Substitutions in a nanobody against a cyanobacterial protein

The target was the glycosyl transferase family 3 N-terminal domain-containing protein from Cyanobacteriota.

Target sequence: MQAPIHLPGSQTPPLETPTDQLIREILAARRITRADQERFMAILLSKTSLGEKEQTQINLLFDALRNGRLRVVD

Starting nanobody, numbered sequentially along the chain: QVQLQESGGGLVQPGGSLRLSCAASGFSGSVLMMNWVRQAPGEGREWVSSIIVAVGYPYYADSVKGRFTIARDNVKNTLYLLMDSLKSDDTAVYYCARLFTTTDDPRPVRISWGQGTQVTVSS

Structure prediction before any mutation:
Amino acid sequence: MQAPIHLPGSQTPPLETPTDQLIREILAARRITRADQERFMAILLSKTSLGEKEQTQINLLFDALRNGRLRVVD
Amino acid sequence: QVQLQESGGGLVQPGGSLRLSCAASGFSGSVLMMNWVRQAPGEGREWVSSIIVAVGYPYYADSVKGRFTIARDNVKNTLYLLMDSLKSDDTAVYYCARLFTTTDDPRPVRISWGQGTQVTVSS
Repeated sequence: MQAPIHLPGSQTPPLETPTDQLIREILAARRITRADQERFMAILLSKTSLGEKEQTQINLLFDALRNGRLRVVD
Repeated sequence: QVQLQESGGGLVQPGGSLRLSCAASGFSGSVLMMNWVRQAPGEGREWVSSIIVAVGYPYYADSVKGRFTIARDNVKNTLYLLMDSLKSDDTAVYYCARLFTTTDDPRPVRISWGQGTQVTVSS
């Protein structure tokens, strides 16, 4: 099964955007750094609109902030 | 619909000061984040400053730290950017942007942009 061509499971591109990946990493770490916040703001504020997946992921991030499930760190 | 209106831009000499305002109307729901963003001619948008409501601590781009102050007035539903020690590099259209949810369903996060206010710093 080792070939230079794409295989299922190893070659399927992730369905996540860079925004979704960043949010998932923050939630998994249960902490958000100042650098994470700046990166998130830069990505988000370059957009004129938000996709449905992005809206959901951003809502999860802000719910975690409101509920104290994320520690804000420098 | 949420509408954002910036004001307070203008022509100022280097070293001068301006206060930008962003009044919000038509809002019902929870504000998550309030932002200032700028765009110089021929360039992309540059993040300037933000307040994340749940945190309450202001954030600034390195290029404006120590010179700009973001503030909010909850009674007037207005966001401010106090700009001191202005330089020619600060010349841009300044936009406010708001991330929020509506009263219908808090899950969909929305972003709204103002129309922009011109700041010109020249001698």

All structures and binding effects here were computed rather than measured.

1. The first mutant was S50->V, at a CDR2 serine that rested against target M41. It yielded a binder predicted to grip the target less firmly than the start. No reliable pose emerged, so crowding by the branched side chain was only a guess at the cause.

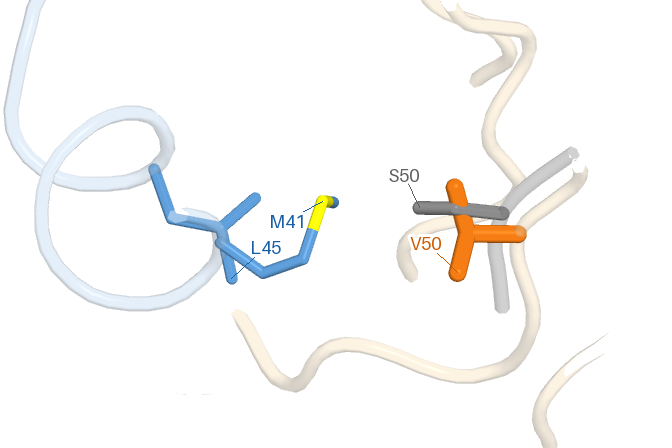
S50->V, with the old side chain in gray, the new one in orange, and target M41 and L45 in blue. Only one of the repeated predictions is pictured each time, with dashes for its possible hydrogen bonds; some don't hold up in repeat predictions, and the text doesn't count them.

2. S50->I replaced the same serine beside target M41 with a longer hydrophobe. The predicted effect was unfavorable. Again the complex could not be modelled with confidence, though both results hinted that beta branching fitted poorly here. The start remained the running best.

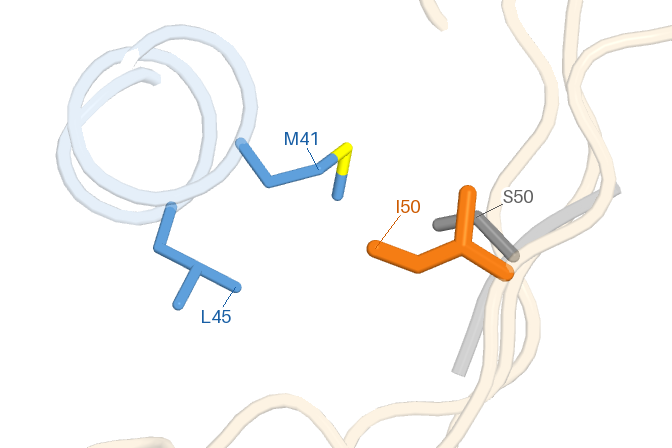
S50->I beside target M41 and L45.

3. I111->L altered a CDR3 residue touching target L50. Edited this way, the binder was expected to bind more strongly, and it became the running best. Leucine kept that contact, while binder W47, Y57 and L99 reached target A42, R34 and F62, respectively. Binder K65 also no longer sat near the like charge of target R34. Moving the side-chain branch may have let the whole interface settle better.

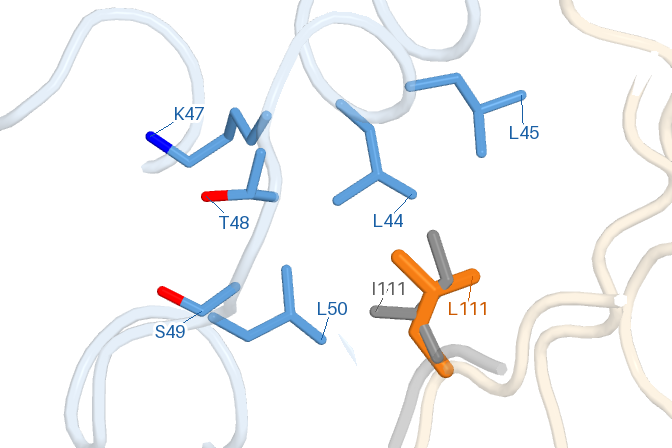
I111->L with target L44, L45, K47 and L50.

4. I52->W enlarged a CDR2 residue lying against target Q37 and M41. Applied to the running best, it gave about equivalent predicted binding and was not kept. Tryptophan spanned target I32, Q37, F40, F62 and L65. The wider coverage was perhaps offset by the loss of the contacts with target A42 and R34 gained in mutant 3, and by binder K65 returning toward the positive R34.

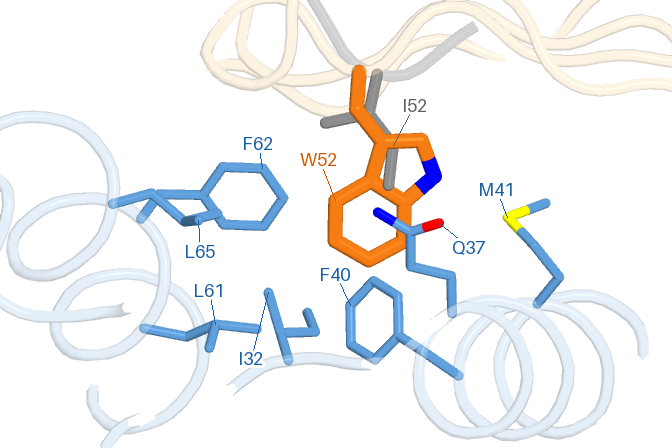
I52->W among target I32, Q37, F40, F62 and L65.

5. P108->I replaced a CDR3 proline that only grazed target Q55. The substitution compromised predicted affinity. Isoleucine made fuller contact with Q55, and the backbone of binder P106 gained a hydrogen bond to target N59. Losing proline's rigidity, or the contacts of binder W47 and Y57 with target A42 and R34, may have cost more.

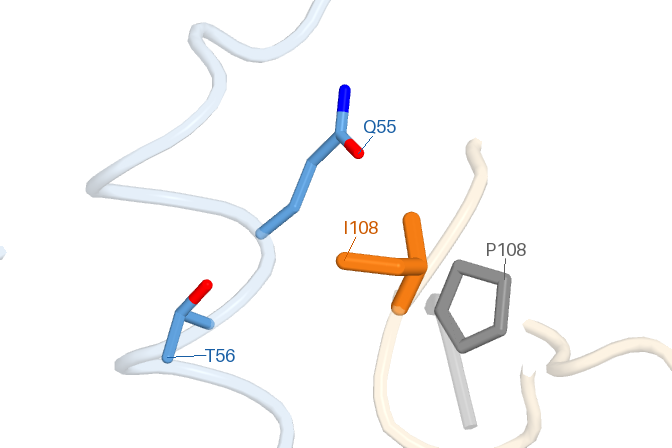
P108->I near target Q55 and T56.

6. In I52->F/Y59->Q/L99->Y, the old isoleucine had touched target Q37 and M41, and the leucine target L44 and F62. The old tyrosine had hydrogen-bonded to target Q37 and covered R34, E38 and M41. The modelled grip was less firm than that of the running best. Binder F52 met target Q37, F62 and L65, and binder Y99 added target L50, but the glutamine retained only Q37. Losing tyrosine's broad face at 59 was a plausible cause, though no substitution was isolated.

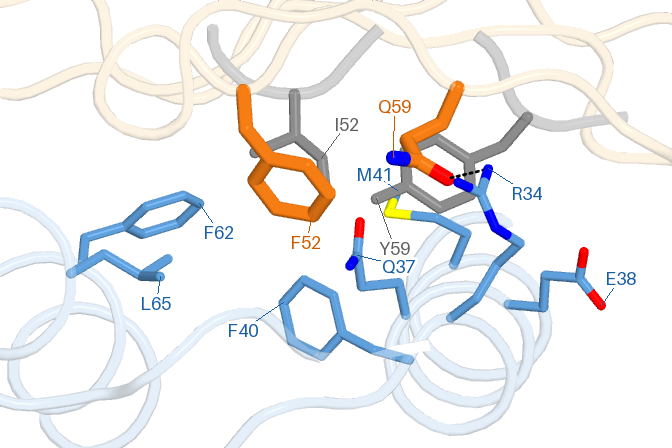
I52->F/Y59->Q with target R34, Q37, M41, F62 and L65.

7. M33->A trimmed a CDR1 methionine nestled against target F40 and M41. The computed effect on binding was about nil, and methionine stayed. Alanine just brushed target M41 and F62, while binder A54 gained target L65 and binder W47 lost target L45. The long side chain seemed dispensable in this background.

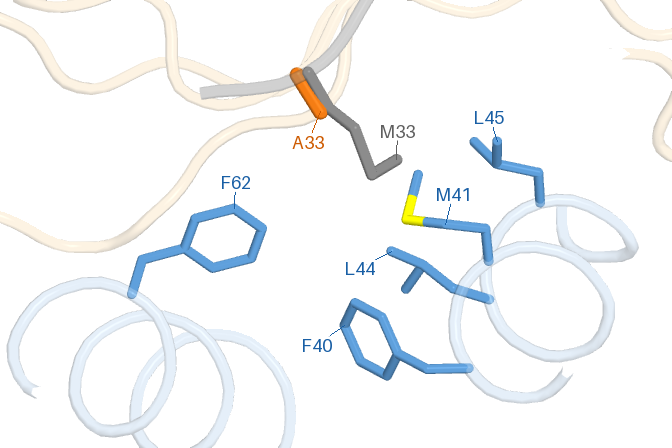
M33->A facing target F40, M41 and F62.

8. P58->T changed a CDR2 proline whose backbone hydrogen-bonded to target R34. With this substitution, the nanobody was predicted to bind less strongly. Threonine made no lasting target contact, suggesting that proline had held the backbone in position for that bond.

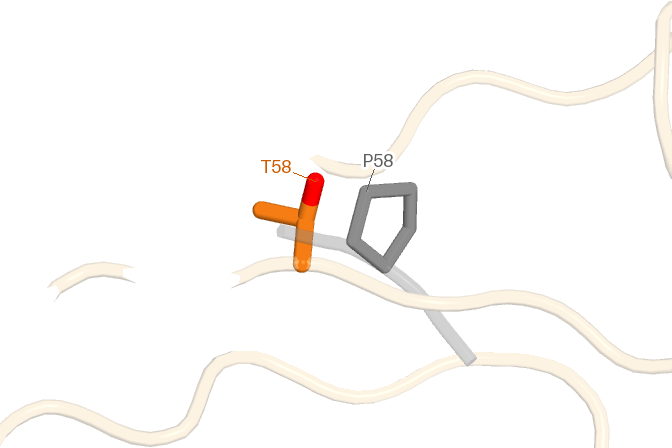
P58->T, with no target residue close enough to draw.

9. Y57->D put an acid in place of a CDR2 ring that leaned on target R34. It yielded a looser binder in the predictions. Aspartate found no steady partner, and neighboring binder Y59 lost target R34 and M41. The side chain may have been too short to pair with the arginine, or been repelled by nearby target D74.

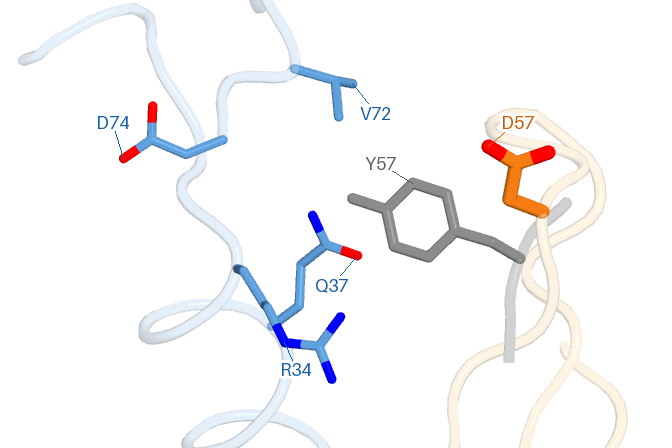
Y57->D near target R34, Q37, V72 and D74.

10. V109->S exchanged a CDR3 valine seated on target I58 and N59. Predicted affinity fell sharply. Serine merely skimmed target Q55, and was probably too small and polar to cover the hydrophobic I58.

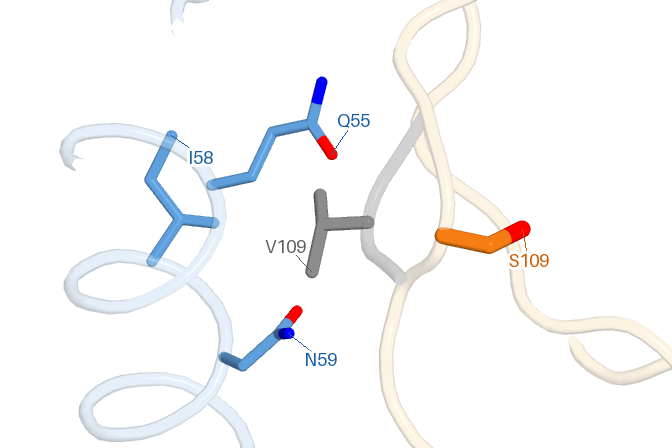
V109->S with target Q55, I58 and N59.

11. I52->W/A54->V/P108->I changed the isoleucine against target Q37 and M41, a CDR2 alanine just reaching target L65, and the proline at the edge of target Q55. This mutant was predicted to grip more firmly, and all three substitutions joined L111 in the running best. Tryptophan again spread over target I32, Q37, F40, F62 and L65, valine engaged target L65 and R66, and the new isoleucine met target Q55. Alone, I52->W had been neutral and P108->I unfavorable. A54->V was never tested alone, so the gain could have come from valine or from the combination.

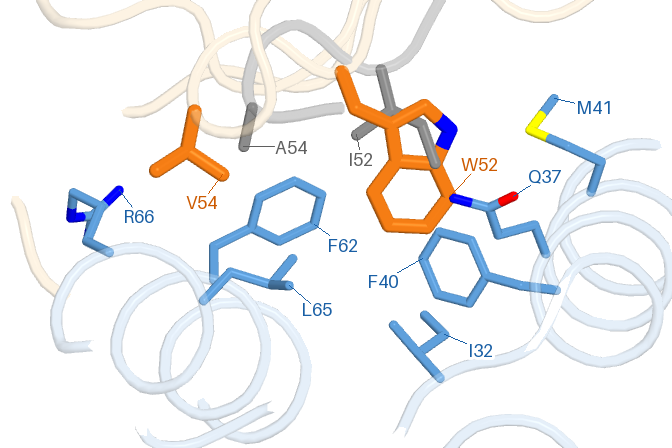
I52->W/A54->V with target I32, Q37, F40, F62, L65 and R66.

12. V109->Y replaced the valine, which now contacted target Q55, I58 and N59 and shared a backbone-to-backbone hydrogen bond with Q55. The prediction was strongly unfavorable. Tyrosine reached target F62 and hydrogen-bonded to target D63 and R66, but binder V54 lost target L65 and R66. The bulky ring likely disturbed the fit of CDR2 more than its new bonds could repay.

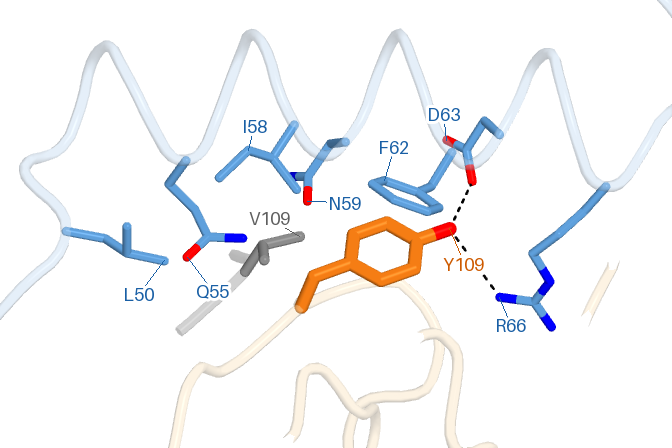
V109->Y among target I58, N59, F62, D63 and R66.

13. V109->H put a smaller ring in place of that valine on target Q55, I58 and N59. So edited, the binder was expected to bind less strongly than the running best. Histidine kept I58 and N59 and added a hydrogen bond to Q55, but binder I108 and L111 slipped off target Q55 and K47. Taken with serine and tyrosine, this pointed to a site suited to a compact, nonpolar side chain.

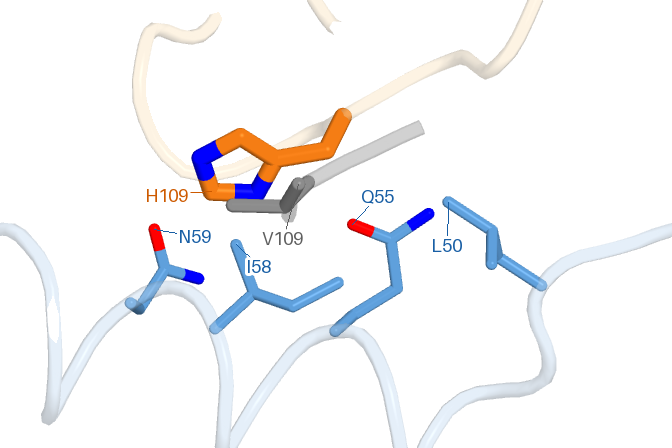
V109->H beside target Q55, I58 and N59.

14. Y57->K replaced a tyrosine that by now made only glancing contact with target V72. Applied to the running best, it gave a tighter predicted binder and was carried forward. Lysine formed a salt bridge with target D74, and binder Y59 switched its hydrogen bond from target Q37 to D74. Charge complementarity was the likely reason, consistent with the earlier aspartate result.

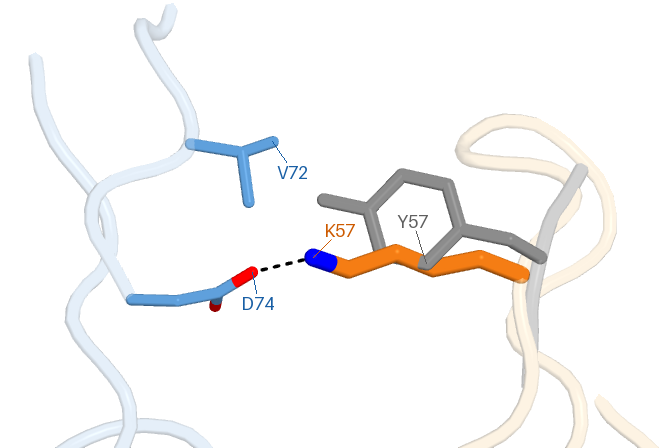
Y57->K with target V72 and D74.

15. M33->A/R107->G/L111->I changed the methionine on target F40, M41 and F62, a CDR3 arginine lightly touching target Q55, T56 and N59, and the leucine on target K47 and L50. Together they compromised computed affinity. The pose shifted, alanine and glycine made only faint contacts, and isoleucine lay against target L44. Binder Y59 and Y60 lost their hydrogen bonds to target D74 and R34. The shift may have explained the drop, but no single substitution could be blamed.

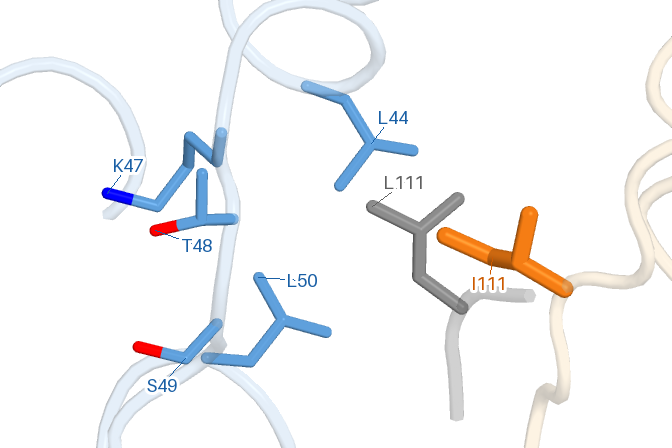
L111->I with target L44, K47 and L50.

16. In S50->I/V55->L/L111->V, the serine had grazed target M41, the CDR2 valine had skimmed target L65 and V72, and the leucine had rested on target K47 and L50. The predicted grip was far less firm. Binder I50 and L55 made fuller contact with their neighbors, but binder V111 only brushed target L44, and binder K57 and Y59 both let go of target D74. Those losses probably outweighed the added packing, although the three effects could not be separated.

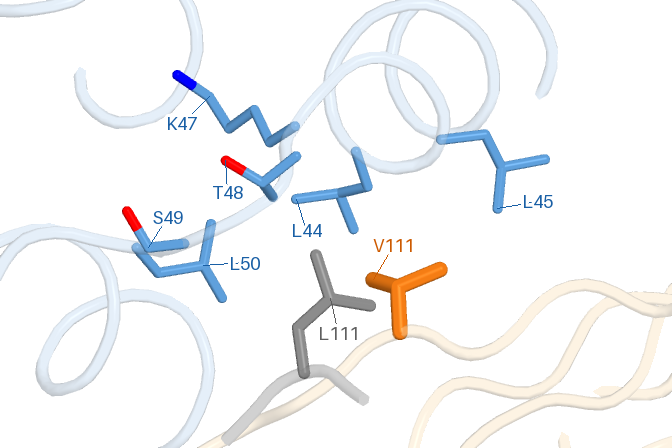
L111->V near target L44, L45, K47 and L50.

The best design overall was mutant 14, carrying I52->W/A54->V/Y57->K/P108->I/I111->L, and it was predicted to bind far better than the start.

Final sequence: QVQLQESGGGLVQPGGSLRLSCAASGFSGSVLMMNWVRQAPGEGREWVSSIWVVVGKPYYADSVKGRFTIARDNVKNTLYLLMDSLKSDDTAVYYCARLFTTTDDPRIVRLSWGQGTQVTVSS

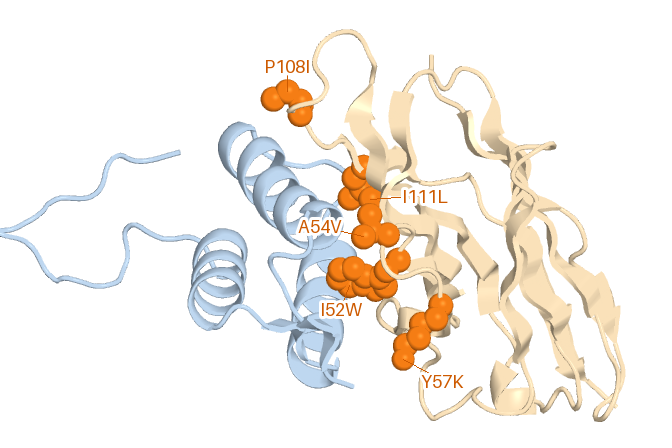
The final complex, with the target in pale blue, the binder in pale orange, and side chains that differ from the start as orange spheres.

The predictions favored a broad, mostly hydrophobic interface with a few well-placed polar contacts. In CDR2, that meant a large aromatic at 52 over target F40, F62 and L65 and a small hydrophobe at 54 by target L65 and R66, which paid off as a set with binder I108. They also favored a positive side chain at 57 facing target D74, proline at 58, and probably tyrosine at 59. In CDR3, the preferences were a compact valine at 109 against target I58 and N59, and leucine over isoleucine at 111 against target L50. Framework V37, W47 and W113 covered target M41 and L45 but were never varied.

The choices to avoid were polar or bulky residues at binder position 109, aspartate at 57, beta-branched residues at 50, and P108->I on its own. Extra contacts were a poor guide to predicted affinity when they came at the expense of existing ones elsewhere.